Side-chain swaps in a minibinder against a Saccharibacillus DUF937 protein

The surface covered by the binder was a largely helical stretch of a DUF937 domain-containing protein from Saccharibacillus, rich in leucine and methionine and interspersed with lysine and glutamine. All structures and binding effects described here are computational estimates that only experiments could confirm.

Target sequence: MGFNLGGLGDMLGKLQGSGGQGAGGLGGLSEMLNKLPLGELLQKLPLDQLLNSEFLQQHTPFKSAAEMLQKFGIGGTNANDLQNVPPQELDEKVNANTKFGSMQELLQKGLEFMQQRQGK

Starting binder, 71 residues in two helices: DEEEERRRRSRLRNLKRAIGLHTFNVNQGEAYLEAAIKKGDKKKVRKLEKYIKEEKEIILDLMAEFIRVSQ

Structure prediction before any mutation:
Amino acid sequence: MGFNLGGLGDMLGKLQGSGGQGAGGLGGLSEMLNKLPLGELLQKLPLDQLLNSEFLQQHTPFKSAAEMLQKFGIGGTNANDLQNVPPQELDEKVNANTKFGSMQELLQKGLEFMQQRQGK
Amino acid sequence: DEEEERRRRSRLRNLKRAIGLHTFNVNQGEAYLEAAIKKGDKKKVRKLEKYIKEEKEIILDLMAEFIRVSQ
């Protein structure tokens, strides 16, 4: 474990080494999105693939990411351009224009949609 | 073609498993962090914050790859 957590490292390493990790397959793929910083999500995730047209058409009023960006008043036509917008503005735009309460919720649902299609 | 699809599905399963493992680590780390904050153990808080941050960075990288492979 390359961590310098004295007694805490031992306890955390014990959980990982004792099989607690195996029994702890508790986190869902999408659950962690709500715990990650939105700025990093926008910067590191391939948003143009995550916020695809099929997802947007089924869950929002938009036919494409380009249409969504235009409605939000954001320059660009690619979903990755969302990373250039202050997170608070994105939350407001998402809440005003979709049934979702935040940008993170929108991303979470996009990931769930993608995950569901992979299971087929 | 068939072999490529099989490798892709295997990679997606492995990515999901890895994300789940690191998600568990974050959840457990946050529980210990909360306890350390309540006890006022600033050294442990700093160590747990660093640990959690590192685990989250791994999760972000794994999620990005999952999305890319899913296309």

Each round was compared with the parent sequence, meaning the best design up to that point.

Round 1 combined Gln28Thr, Glu30Lys and Phe66Leu, and the modelled interface deteriorated. In the first helix, Glu30 had formed a salt bridge with target Lys35, which another lysine could not replace, and position 28 moved from target Leu15 to Leu12. In the second helix, the smaller Leu66 only grazed target Leu29 and Leu111, where phenylalanine had packed. The binder shifted and lost its hydrogen bonds to target Lys35, so several causes were plausible.

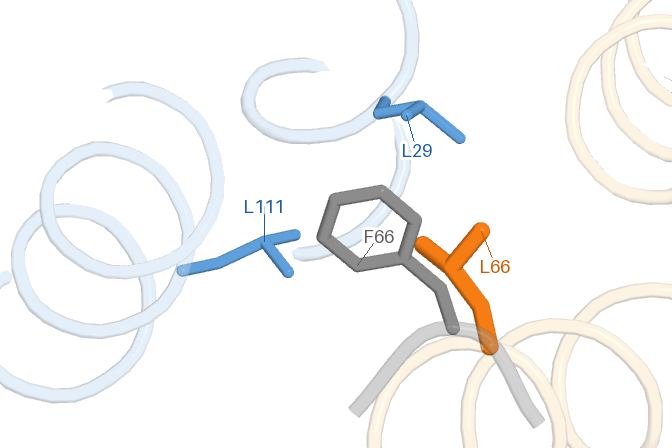
Phe66Leu beside target Leu29 and Leu111, with the old side chain gray, the new one orange and target residues blue. The close-ups each come from a single predicted structure, whose polar contacts are dashed; the text follows the consensus of the predictions, so the two can differ.

In round 2, Asn14Glu, Phe24Gly and Val45Ala left the ranking about the same. Binder positions 14 and 45 had no lasting contact before or after, and position 24 exchanged a marginal contact with target Leu26 for one with Gly19. The parent sequence was retained.

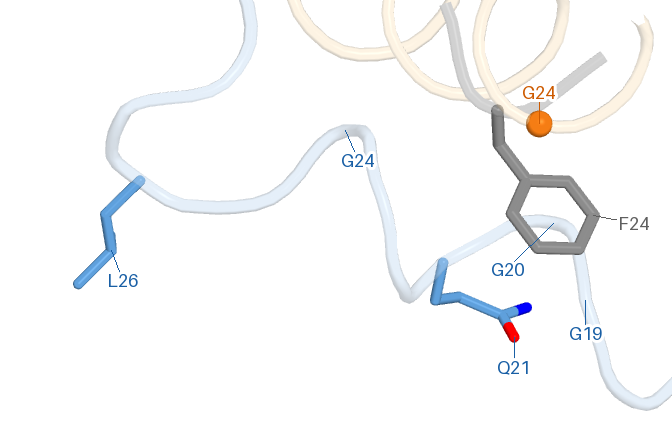
Phe24Gly near target Gly19, Gly24 and Leu26.

Ile19Met, in round 3, had a neutral predicted effect and was not kept. Both hydrophobic side chains rested on target Leu29 from the first helix, although the binder moved and its Met63 reached target Leu45.

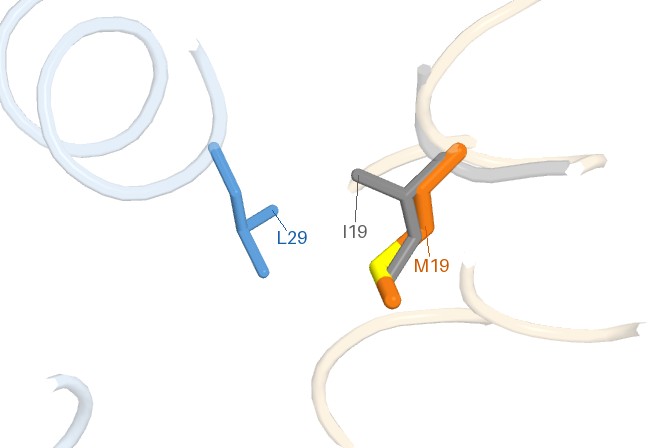
Ile19Met beside target Leu29.

Round 4 introduced Leu21Asp, Asn27Ile and Arg68Gln, which together were predicted to weaken binding. Isoleucine could not reproduce the hydrogen bond from binder Asn27 to target Lys35, a likely contributor. Asp21 only skimmed the target, and Gln68 stayed against target Pro46 as arginine had.

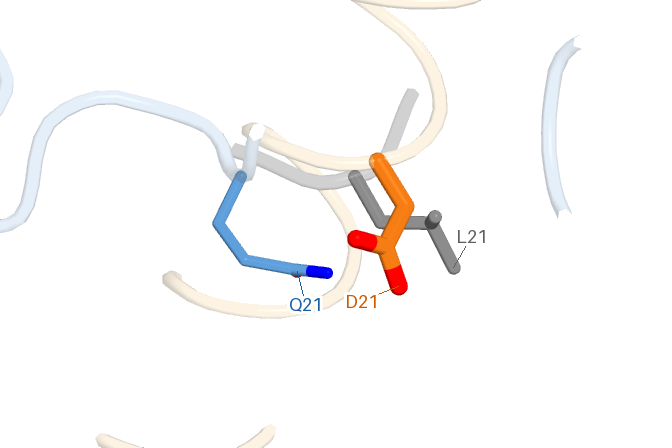
Leu21Asp near target Gln21.

With Gly20Gln, Lys44Leu and Tyr51His in round 5, the design ranked level with the parent sequence, which remained in place. Binder positions 20 and 44 made little or no contact. His51 gave up the tyrosine's packing on target Leu12, and the binder shifted, loosening its contacts with target Met11, Leu15 and Lys44. These contacts appeared dispensable in this combination.

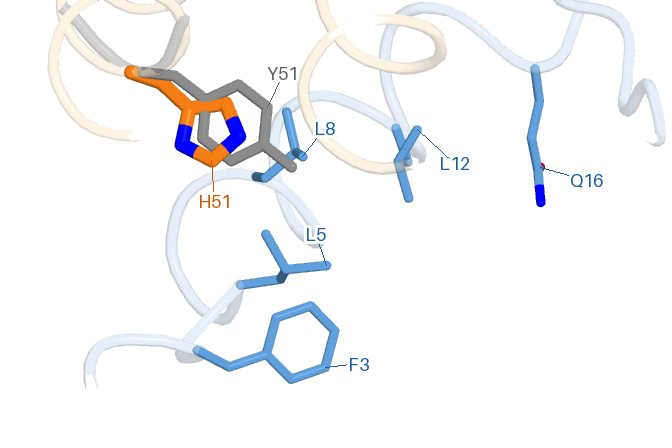
Tyr51His near target Leu5, Leu8 and Leu12.

Round 6 brought Thr23Gly, Ala35Arg and Ser70Ala, and the modelled interface improved. Gly23 lost most of the threonine's contact with target Met32, and binder position 35 remained unengaged. Near the end of the second helix, Ala70 gave up target Met114 but kept its packing and backbone hydrogen bond with target Gln118. Alanine suits helices better than serine, but the contacts did not explain the gain. All three swaps entered the parent sequence.

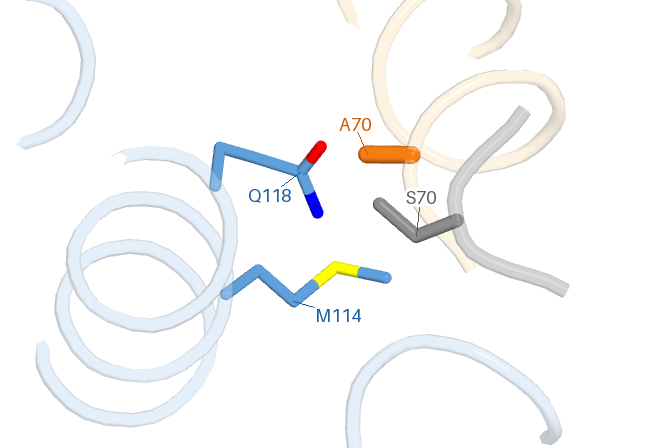
Ser70Ala beside target Met114 and Gln118.

Ile19Val, Leu21Ile and Ile67Asn, in round 7, were computed to be strongly unfavorable, and the binder could no longer be placed reliably. Ile67, in the second helix, had sat among target Leu45, Pro46, Gln49, Leu50, Leu111 and Met114. A polar amide in this mostly hydrophobic pocket was the likeliest cause, although Ile19 had also packed on target Leu29 and Met32. Binder Leu21 had lacked a stable partner.

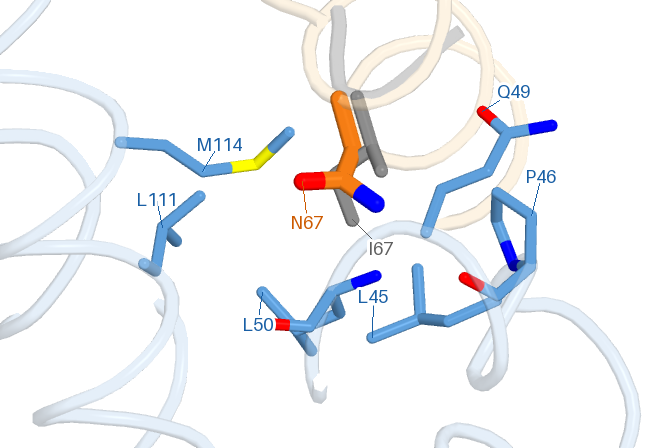
Ile67Asn, overlaid on the earlier pose, among target Leu45, Pro46, Leu50, Leu111 and Met114.

In round 8, Phe66Trp was predicted to strengthen binding. Phenylalanine had touched target Leu29, Leu111 and Gln115, and tryptophan kept these while adding Met114 and Gln118. The broader ring probably covered this patch more fully, consistent with the poor reach of leucine in round 1. Trp66 was carried forward.

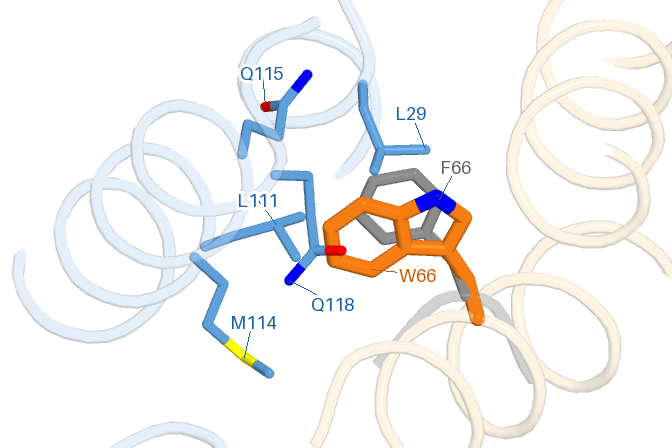
Phe66Trp against target Leu29, Leu111, Met114, Gln115 and Gln118.

Lys16Glu, in round 9, produced no appreciable change in the modelled interface and was set aside. This first-helix lysine had only brushed target Gln21 and Gln115, and glutamate found no regular partner, so the charge reversal apparently had little to disturb.

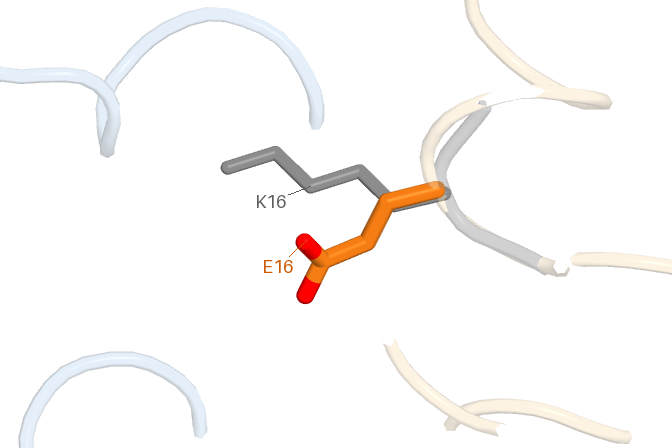
Lys16Glu, with the old binder overlaid on the new pose and no target residue close enough to draw.

Round 10 tested Glu57Ser, whose predicted effect was negligible. Binder Glu57, in the second helix, had lain near the similarly charged target Glu40. Serine removed that pairing but made no lasting contact, suggesting that relief of the repulsion was not enough. The parent sequence kept glutamate.

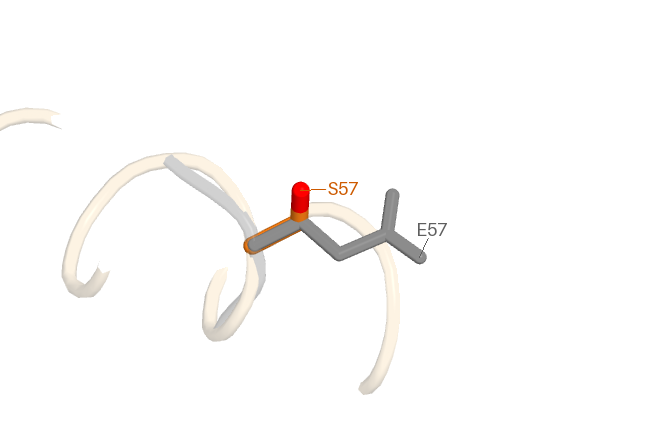
Glu57Ser, with the old binder overlaid on the new pose and no target residue within drawing range.

For Arg8His, Arg68Phe and Gln71Lys in round 11, the predicted effect was negative. The shorter His8 lost the arginine's hydrogen bond to target Gln118, and Phe68 scarcely reached target Pro46, while the terminal Lys71 stayed on target Gln49. Binder Met63 also moved from target Leu45 and Leu111 to Leu29. No single loss could be held responsible.

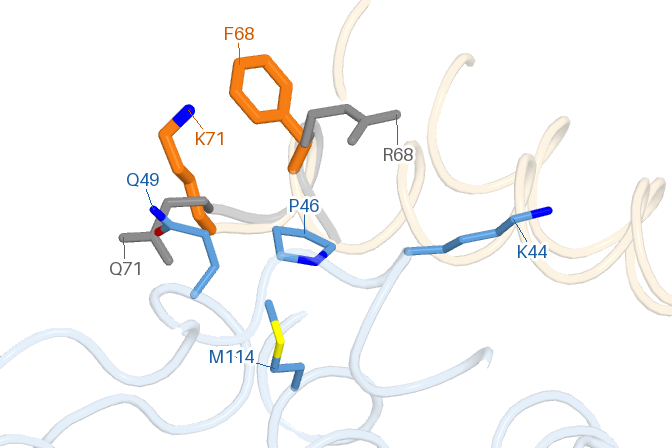
Gln71Lys and Arg68Phe near target Lys44, Pro46, Gln49 and Met114.

Arg68Tyr ranked worse in round 12. Tyrosine still met target Pro46, but binder Ala64 lost target Leu45 and binder Ile67 lost target Gln49. A rigid ring may have fitted this edge less well than arginine's long, flexible chain.

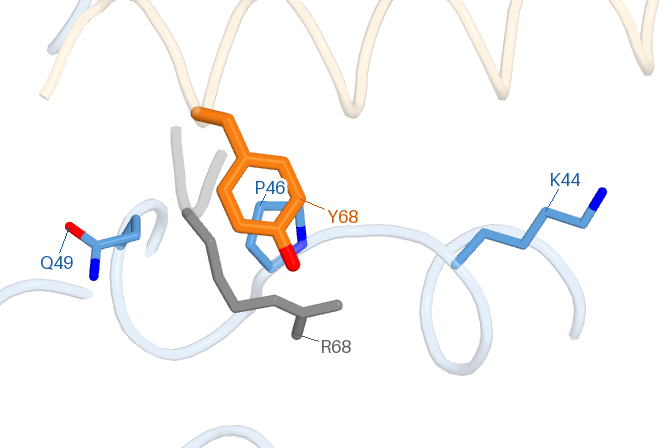
Arg68Tyr beside target Lys44, Pro46 and Gln49.

In round 13, Gln71Ile was computed to be unfavorable. Both residues lay against target Gln49, so the contacts offered no clear explanation. A branched hydrophobic side chain may have been poorly suited to the binder's terminus beside a polar partner.

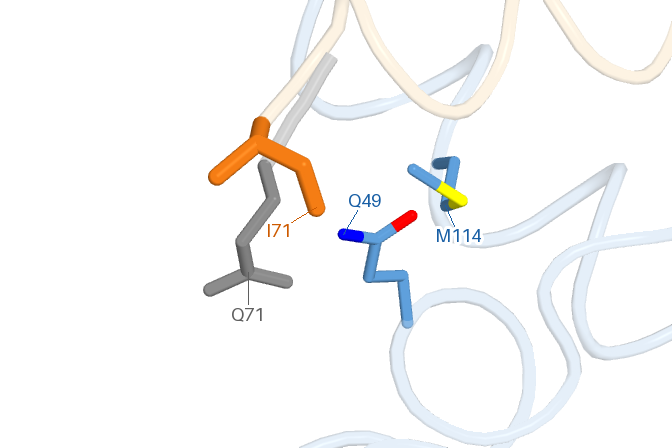
Gln71Ile near target Gln49 and Met114.

Round 14 combined Ile19Met, Glu30Asp and Gln71Asn, with essentially no change in predicted binding. Met19 added target Met32 to the existing Leu29 contact, Asp30 preserved the salt bridge with target Lys35, and Asn71 remained on target Gln49. Each swap conserved its chemistry, which probably explained the tolerance. None was adopted.

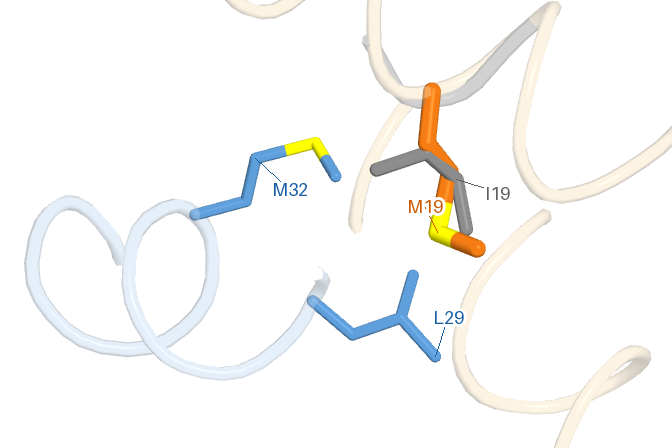
Ile19Met near target Leu29 and Met32, with the old binder overlaid on the new pose.

Gly20Lys, Glu30Arg and Gln71Arg followed in round 15, and the modelled interface deteriorated sharply. The binder adopted a different pose, in which Arg30 hydrogen-bonded to target Gln43, Arg71 left target Gln49 for glancing contacts elsewhere, and Lys20 had no steady partner. As in round 1, a positive charge had replaced the acid facing target Lys35, making repulsion a plausible but unisolated cause.

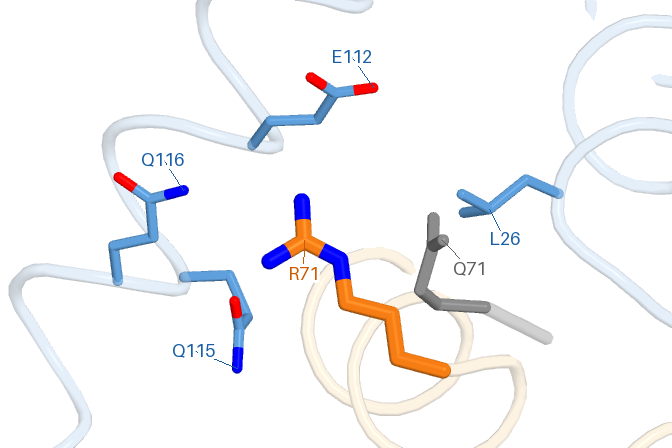
Gln71Arg near target Leu26, Glu112, Gln115 and Gln116, with the old binder overlaid on the new pose.

In round 16, Glu57Ser, Leu60Ile and Gln71Asn together ranked better and were adopted. Ile60, in the second helix, kept the leucine's contacts with target Leu36, Glu40, Leu41 and Lys44 and added Pro37, which binder Lys56 now reached too. Ser57 replaced the like-charge pairing with hydrogen bonds to target Glu40 and Lys44, while Asn71 stayed on target Gln49. Glu57Ser alone had been neutral, as had the combination containing Gln71Asn. Isoleucine may therefore have helped seat the serine, but Leu60Ile was never tested separately.

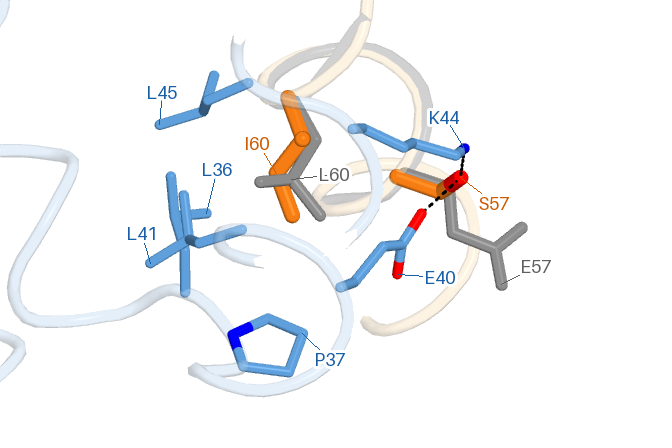
Leu60Ile and Glu57Ser near target Leu36, Pro37, Glu40, Leu41 and Lys44, with the old binder overlaid on the new pose.

This design was the best overall, ranking far above the start with a confidently predicted interface. It carried Thr23Gly, Ala35Arg, Glu57Ser, Leu60Ile, Phe66Trp, Ser70Ala and Gln71Asn.

Final sequence: DEEEERRRRSRLRNLKRAIGLHGFNVNQGEAYLERAIKKGDKKKVRKLEKYIKEEKSIIIDLMAEWIRVAN

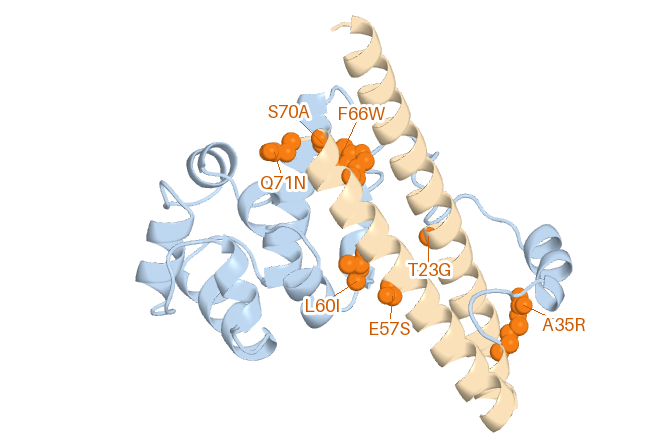
The final complex, with the target pale blue, the binder pale orange and side chains differing from the start as orange spheres.

The predictions favored a hydrophobic face on the binder's second helix: Ile60 against target Leu36, Pro37 and Leu41, Met63 against target Met32, Leu33 and Leu36, and Ile67 in the pocket around target Leu45, Leu50, Leu111 and Met114. A large aromatic at binder position 66, spanning target Leu29 to Gln118, was the one gain traced to a single swap. On the first helix, isoleucine or methionine at position 19 suited target Leu29.

Around this core, the models favored polar partners: Asn27 and an acid at position 30 for target Lys35, Ser57 for target Glu40 and Lys44, Asp61 for target Lys44, and Arg8 for target Gln118. Arginine suited binder position 68, alanine position 70 and an amide position 71. Tyr68 and Ile71 were each unfavorable alone. A positive charge at position 30, a hydrophobic residue at 27 and a polar one at 67 also appeared best avoided, although each was tested only alongside other swaps.